The starting design is a 63-residue minibinder of two helices joined by a loop, set against a MIP18 family-like domain-containing protein from Alphaproteobacteria.

Target sequence: MMNKDTKTLYDFIPNYPKGSTKPFIVKSGSKNTFDKISICENDIISNLTNVYDPEIPVNIYDLGLIYDINISKGNNVFIKMSLTSPGCPVAGELPKQVADELTKIKNIGLIEVELVWDPPWTKERMSEDAKLALDI

Starting binder: SPSEEEEEIEEAIEQYRGLANFYIQALKYFIENGDPDSPEFRRYYRMAMRVIRRIEELIAKLQ

The two are predicted to dock like this:
Amino acid sequence: MMNKDTKTLYDFIPNYPKGSTKPFIVKSGSKNTFDKISICENDIISNLTNVYDPEIPVNIYDLGLIYDINISKGNNVFIKMSLTSPGCPVAGELPKQVADELTKIKNIGLIEVELVWDPPWTKERMSEDAKLALDI
Amino acid sequence: SPSEEEEEIEEAIEQYRGLANFYIQALKYFIENGDPDSPEFRRYYRMAMRVIRRIEELIAKLQ
Repeated sequence: MMNKDTKTLYDFIPNYPKGSTKPFIVKSGSKNTFDKISICENDIISNLTNVYDPEIPVNIYDLGLIYDINISKGNNVFIKMSLTSPGCPVAGELPKQVADELTKIKNIGLIEVELVWDPPWTKERMSEDAKLALDI
Repeated sequence: SPSEEEEEIEEAIEQYRGLANFYIQALKYFIENGDPDSPEFRRYYRMAMRVIRRIEELIAKLQ
């Protein structure tokens, strides 16, 4: 365990194993078992541009909220993402929207979207097009 | 069935534990690098407590 006798903020989570880092992952779709990959990252990105941040009028891909896109056999997809707003009372809702949007991709399999804090999102992660659109 | 309901509750608990972990990482960040009196810190604190309370409620249903 990390620091055997040190209390951490994680000690406040009921029945949370000490030293554990439990991820928040939202799932949609269904796992495919075929042995090929027939979709590409640009297919994923195209759909991600349809999902918008609830506070900033820019799609989540151009905001730089997508940290990683991994496509595996069966067109199963893993997304790592973060949030711009700390105060959303339903923080799991945006990852759910991402997962559900990606179900529209033909032949896509299981979609898993992990919400991560680190590294914290900053406006410097926005695309040049998004910065230009917001006049910043 | 009770067994199916219990499995659904356990799955919800695991999901909420993950979300609580996310909020706690944010709180650690603001304690170490930010202003713990900020509106941002208060929002994350409020969210963390709400999620933790929800976990407690779900655990109580299993007992």

All structures and binding outcomes here are computed by a model, not measured.

Helix 1 supplies most of the starting interface. Its Phe22 sits against target Leu83, Leu115, Val116 and Trp117, and binder Gln25, Ala26, Tyr29 and Phe30 gather around that same tryptophan. Binder Gln15 and Leu19 rest on target Phe24, while binder Ile24 meets target Leu9, Tyr10 and Ile13. From helix 2, Tyr44 reaches target Pro86 and Trp117.

Every mutation is in the binder. Each design is built from, and compared with, the best one so far, called the incumbent.

## Design 1

F22Y, Y44K, R50E and I55L together are predicted to be severely damaging. The model cannot place this binder reliably, so only the old contacts offer clues. Binder Phe22 gains a hydroxyl in largely nonpolar surroundings, and binder Tyr44 loses the ring that lies against target Pro86 and Trp117. Either could be costly, but neither is tested alone.

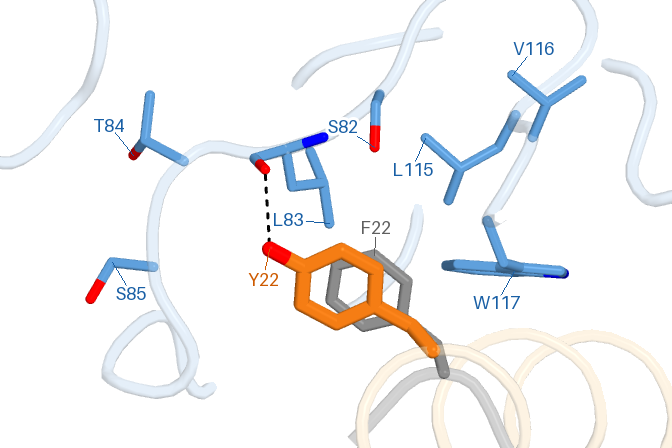
F22Y near target Leu83, Leu115 and Trp117, with the old side chain gray, the new one orange and target residues blue. Each close-up shows one of several predicted models, with close polar atoms joined by dashes; the text follows the consensus of the predictions, so the two can differ.

## Design 2

The prediction for Q15H, Y23N, Q25F and R43P is that they are highly damaging. No dependable placement emerges. The first three alter residues that touch target Phe24, Ala91 and Trp117, respectively. The fourth puts proline inside helix 2, where its missing backbone hydrogen-bond donor may disturb the fold.

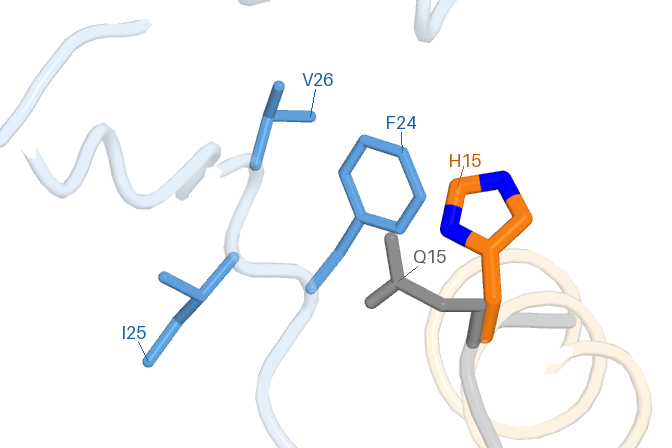
Q15H, overlaid on the incumbent's pose, near target Phe24, Ile25 and Val26.

## Design 3

I24T with K28E is predicted to be advantageous, and this design becomes the incumbent. The binder's smaller Thr24 keeps target Leu9 and exchanges target Tyr10 and Ile13 for Tyr16. Binder Glu28 rests on target Leu9, which the lysine only grazed.

Binder Asn21, Leu27 and Ile31 gain contacts with target Thr21, Leu9 and Lys7, respectively, while binder Arg17 lets go of target Ile13, Pro14 and Asn15. The pair may allow a better fit to the target's N-terminal segment.

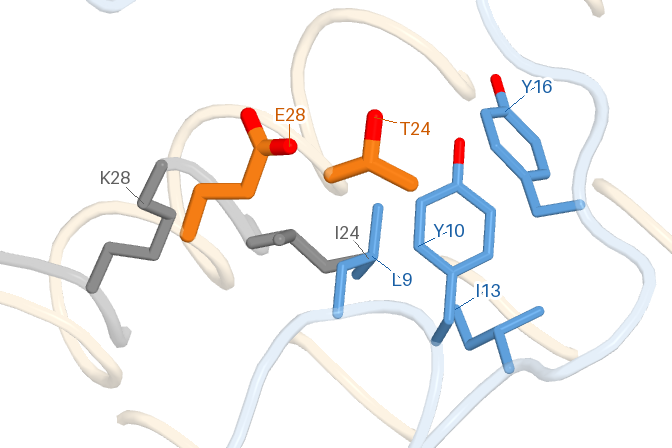
I24T and K28E beside target Leu9, Tyr10, Ile13 and Tyr16.

## Design 4

R17E and Y44W make an advantageous pair in the prediction, and both are carried forward. Binder position 17 only skims target Ser20 and Lys22 with either charge. At position 44, the incumbent's tyrosine touches just target Trp117, whereas tryptophan also covers target Ser85 and Pro86. Binder Arg43 and Met47 join it on that proline, although binder Tyr23 leaves target Ala91. The broader ring is a plausible contributor, but its effect is not isolated.

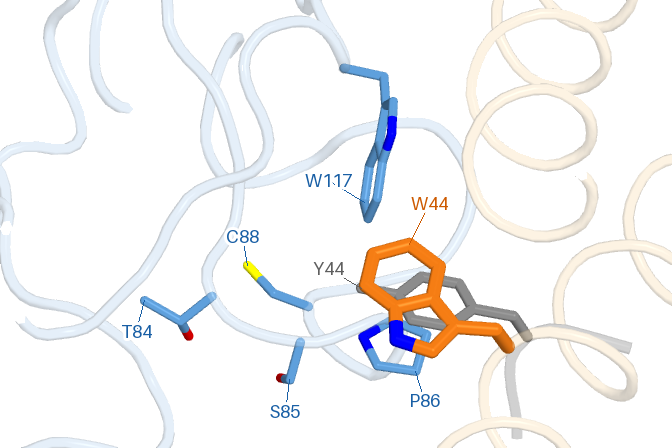
Y44W beside target Ser85, Pro86 and Trp117.

## Design 5

Combining L19K with Y45I is predicted to be very damaging. Binder Leu19 spans target Phe24 and Ala91, while lysine keeps only the former and brings a charge to a nonpolar patch. Binder Ile45 retains target Phe12 and adds Ile13, but lacks the tyrosine's hydrogen bond to the Phe12 backbone. Binder Gln15 also loses its contacts. New hydrogen bonds to target Tyr16 apparently cannot compensate.

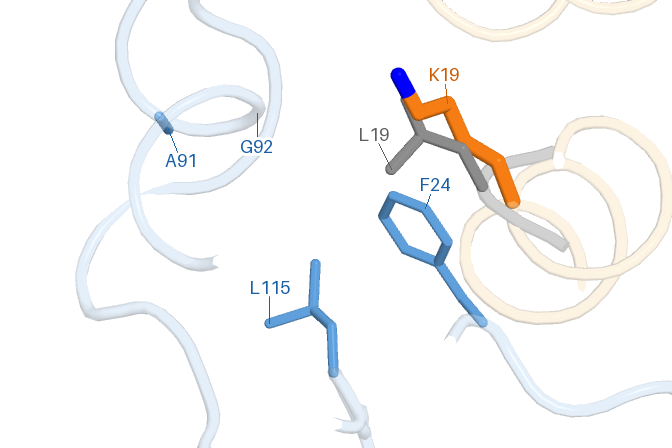
L19K near target Phe24, Ala91 and Gly92.

## Design 6

Q15W and F41L are modelled as strongly damaging. Binder Trp15 stays on target Phe24 without the glutamine's hydrogen bond to the target Ile25 backbone. Binder Leu41 scarcely reaches target Phe12, where phenylalanine made contact, and that target residue also loses binder Pro36 and the hydrogen bond from binder Tyr45. A loosened cluster around target Phe12 may be part of the cost.

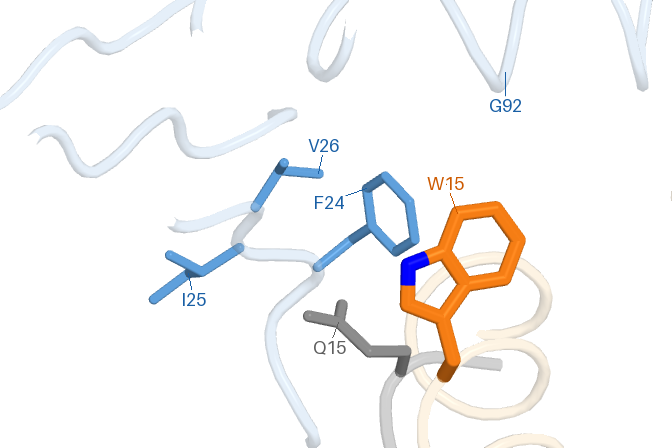
Q15W beside target Phe24, Ile25 and Val26.

## Design 7

With L19S, R43Y, M49L and I52V, the predicted effect is severely damaging. The new complex is too uncertain to read. In the incumbent, binder Leu19 covers target Phe24 and Ala91, binder Arg43 forms a salt bridge with target Glu55, and binder Met49 and Ile52 meet target Ile13. Serine offers less nonpolar surface and tyrosine has no positive charge, so several losses may add up.

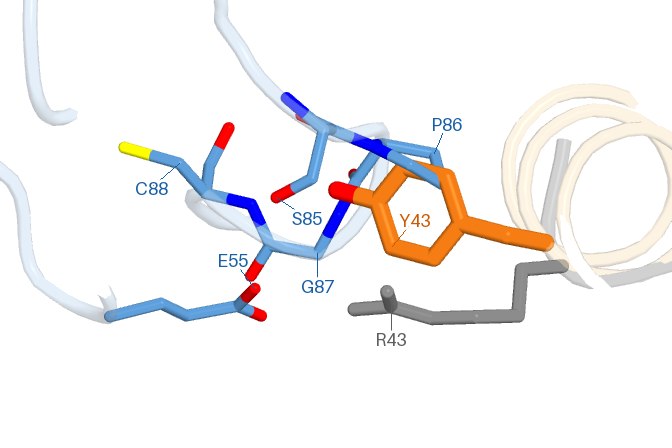
R43Y, overlaid on the incumbent's pose, near target Glu55, Pro86 and Gly87.

## Design 8

Q15K, R43Y, R50K and I52F are predicted to be highly damaging as a set. Binder Tyr43 keeps target Pro86 and hydrogen-bonds to the target Gly87 backbone, but gives up the salt bridge to target Glu55. Binder Lys15 loses the bond to target Ile25, binder Phe52 loses target Tyr16, and binder Lys50 has no lasting contact. The missing salt bridge is one candidate among several.

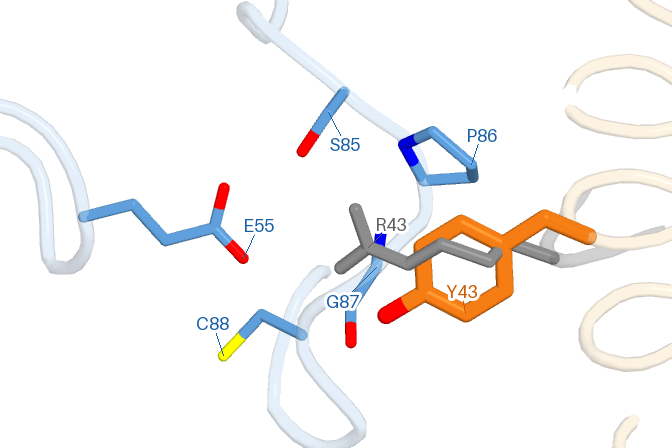
R43Y beside target Glu55, Pro86 and Gly87.

## Design 9

The pairing of Q25M and W44K is very damaging in the prediction. Binder Met25 touches target Trp117 as glutamine does, but Lys44 keeps none of the tryptophan's contacts with target Ser85, Pro86 and Trp117. The binder shifts, gaining contacts around target Pro86 and losing some along the N-terminal segment. This fits a need for an aromatic side chain at binder position 44, as does design 1.

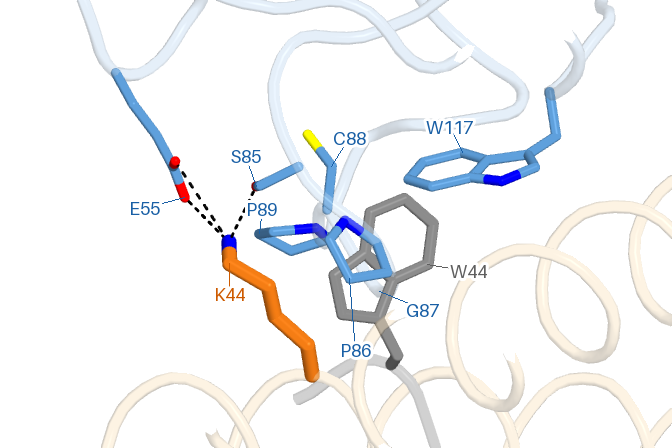
W44K near target Ser85, Pro86 and Trp117.

## Design 10

E28A and Y29F are predicted to be tolerated, with essentially no change, so the incumbent stays. Binder Phe29 lies on target Trp117 and Pro120 just as tyrosine does, suggesting that the hydroxyl is dispensable. Binder Ala28 largely withdraws from target Leu9, while binder Ile31 picks it up.

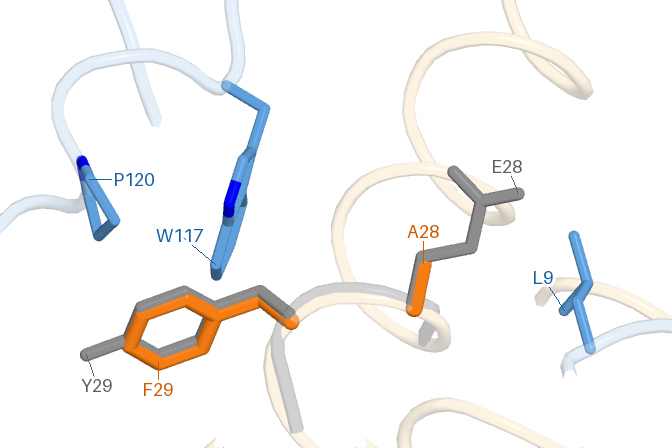
Y29F and E28A with target Leu9, Trp117 and Pro120.

## Design 11

For Y29L with R50I, the predicted outcome is strongly damaging. Binder Leu29 still meets target Trp117 and Pro120. Binder position 50 loses a faint touch on target Val90, and binder Phe30 leaves target Trp117. A flat ring may suit position 29 better than a branched chain, but these modest contact changes do not explain so large a decline.

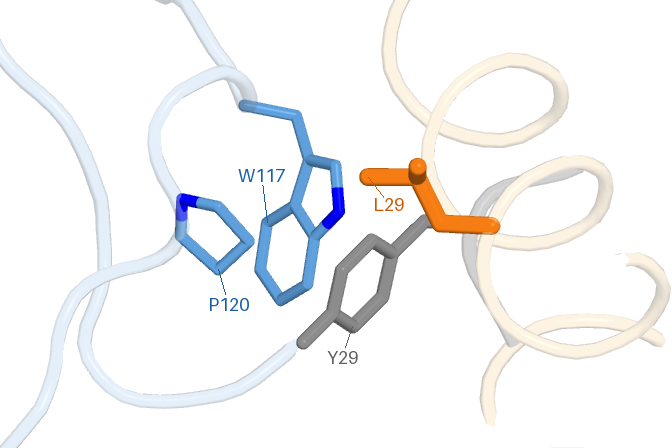
Y29L beside target Trp117 and Pro120.

## Design 12

E17R, F22L, I31V and I52A come out as severely damaging in the model. Binder Leu22 holds target Leu115 and Val116 but falls short of Leu83 and Trp117. Binder Val31 loses target Lys7, Thr8 and Phe12, binder Ala52 trades target Ile13 for Pro14, and binder position 17 stays marginal. The whole binder moves, perhaps because three nonpolar side chains shrink at once.

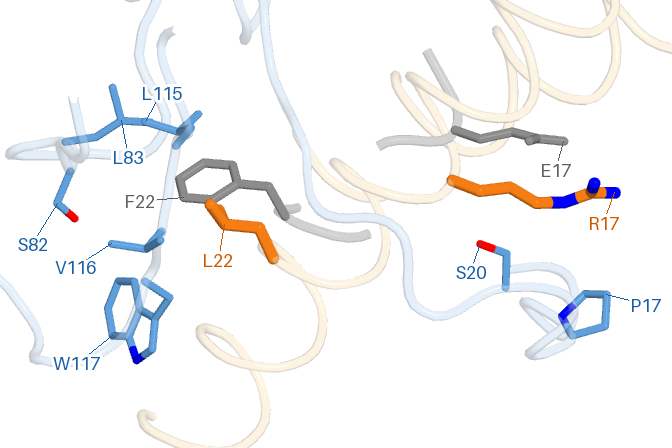
F22L and E17R with target Pro17, Leu83, Leu115 and Trp117.

## Design 13

Q15E plus I31V is predicted to be tolerated, leaving the result level and the incumbent in place. Binder Glu15 keeps target Phe24 and replaces the hydrogen bond to target Ile25 with a salt bridge to target Lys96, which may compensate. Binder Val31 loses target Lys7 but here retains Thr8 and Phe12, so valine need not detach as it does in design 12.

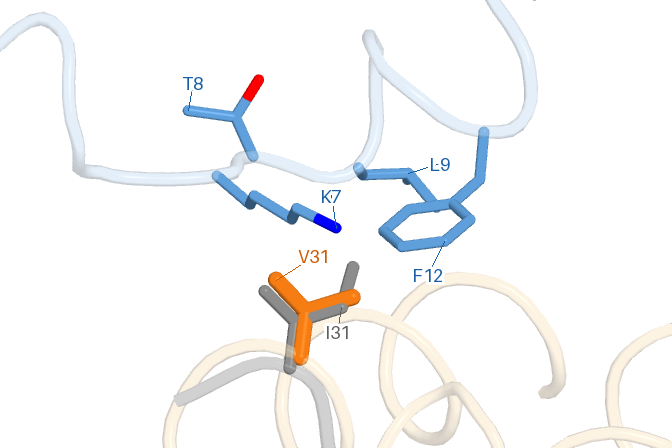
I31V beside target Lys7, Thr8 and Phe12.

## Design 14

The model treats T24I and Y29H as tolerated, with no real gain, and neither is kept. Binder Ile24 touches target Leu9 and Tyr16 as threonine does, which cautions against crediting threonine alone for design 3. Binder His29 preserves the contacts with target Trp117 and Pro120, consistent with a site that accepts several flat rings.

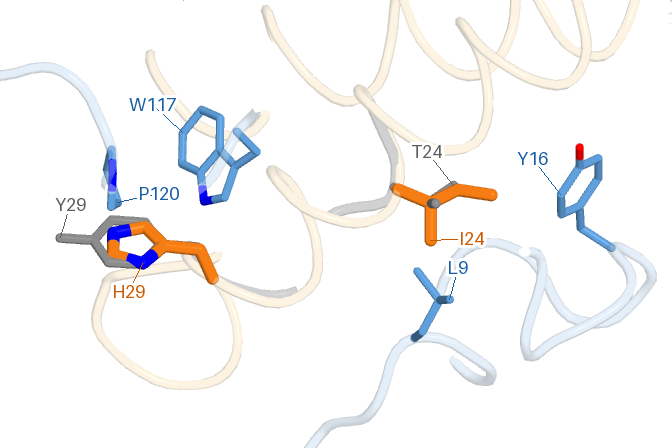
T24I and Y29H with target Leu9, Tyr16, Trp117 and Pro120.

## Design 15

T24I together with F30D is predicted to be highly damaging. Binder Ile24 again keeps target Leu9 and Tyr16, while binder Asp30 loses the phenylalanine's contact with target Trp117. Since T24I is accepted in design 14, suspicion falls on F30D. Aspartate is charged and a poor helix former, so the cost may come from something other than the lost contact.

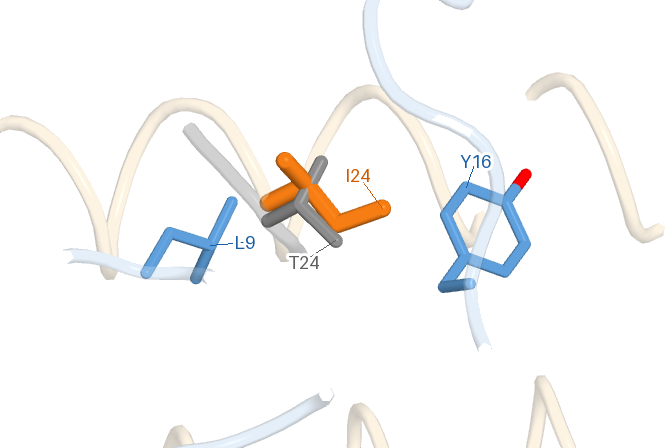
T24I beside target Leu9 and Tyr16.

## Design 16

T24S and I52L are tolerated in the prediction, and the incumbent remains on a near tie. Binder Ser24 keeps target Tyr16 but drops Leu9, and binder Leu52 moves from target Ile13 and Tyr16 to Pro17. New contacts to target Tyr16, from binder Ala48 and the backbone of binder Ala20, may offset these losses.

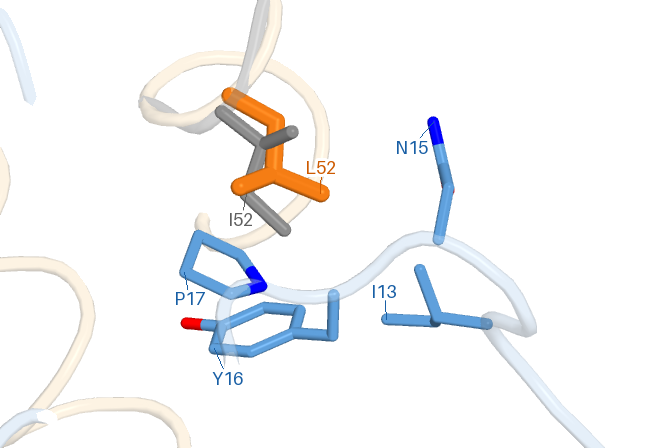
I52L near target Ile13, Tyr16 and Pro17.

## Design 17

As a group, E10M, P36A, R46E and R50H are predicted to be advantageous, giving a new incumbent. Ala36, in the binder's loop, touches target Phe12 as proline did. The other three new residues make no lasting target contact, and binder Phe30 actually comes away from target Trp117. The contacts do not explain the gain, though lower positive charge or altered loop geometry might contribute.

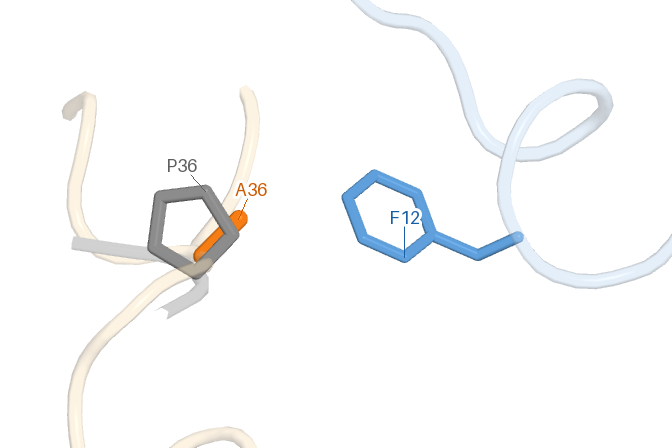
P36A beside target Phe12.

## Design 18

Q15F, F22V, Y29W and M49Y have a severely damaging predicted effect. Binder Val22 retains only target Leu115, losing Leu83, Val116 and Trp117. Binder Phe15 lacks the hydrogen bond to target Ile25, and binder Tyr49 loses target Ile13, while binder Trp29 still meets target Trp117 and Pro120. An underfilled site at position 22 is a reasonable, though unisolated, explanation.

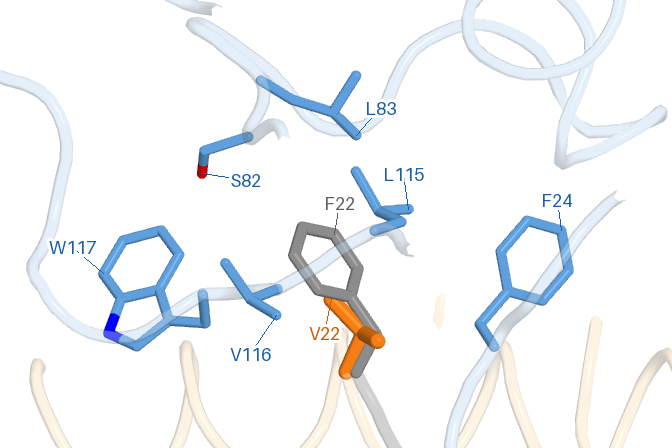
F22V near target Leu83, Leu115, Val116 and Trp117.

## The best design and what the target favors

Design 17 is the best overall and is predicted to bind far better than the start. It carries E10M, R17E, I24T, K28E, P36A, Y44W, R46E and R50H, and its interface is modelled with confidence.

Final binder: SPSEEEEEIMEAIEQYEGLANFYTQALEYFIENGDADSPEFRRWYEMAMHVIRRIEELIAKLQ

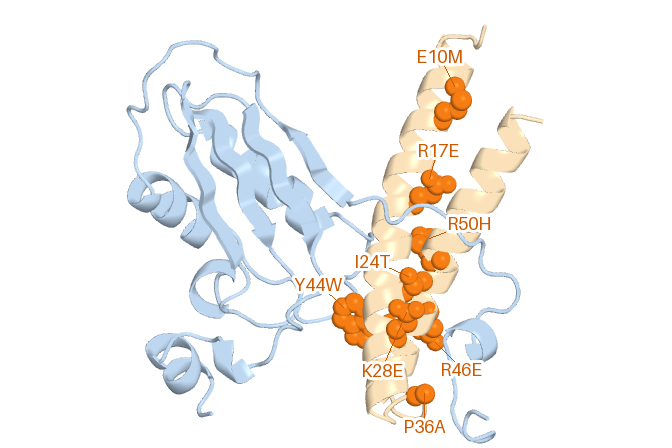
The final complex, with the target pale blue, the binder pale orange and side chains that differ from the start as orange spheres.

Because mutations always come in groups, preferences at single positions are inferences. The predictions chiefly favor aromatic side chains around target Trp117: phenylalanine at binder position 22, tryptophan at 44, reaching across to target Ser85 and Pro86, and tyrosine, phenylalanine or histidine at 29.

Around that center, they favor binder Leu19 across target Phe24 and Ala91, and binder Phe41 and Tyr45 on target Phe12, with binder Met49 on target Ile13. Polar side chains appear to do best with a specific partner: binder Arg43 with target Glu55, and at binder position 15 either glutamine with the target Ile25 backbone or glutamate with target Lys96. Binder positions 24, 28, 31 and 52 accept some modest substitutions.

The predictions disfavor designs with lysine at binder position 19 or 44, aspartate at 30, leucine at 29, proline or tyrosine at 43, or a smaller or hydroxyl-bearing replacement for binder Phe22.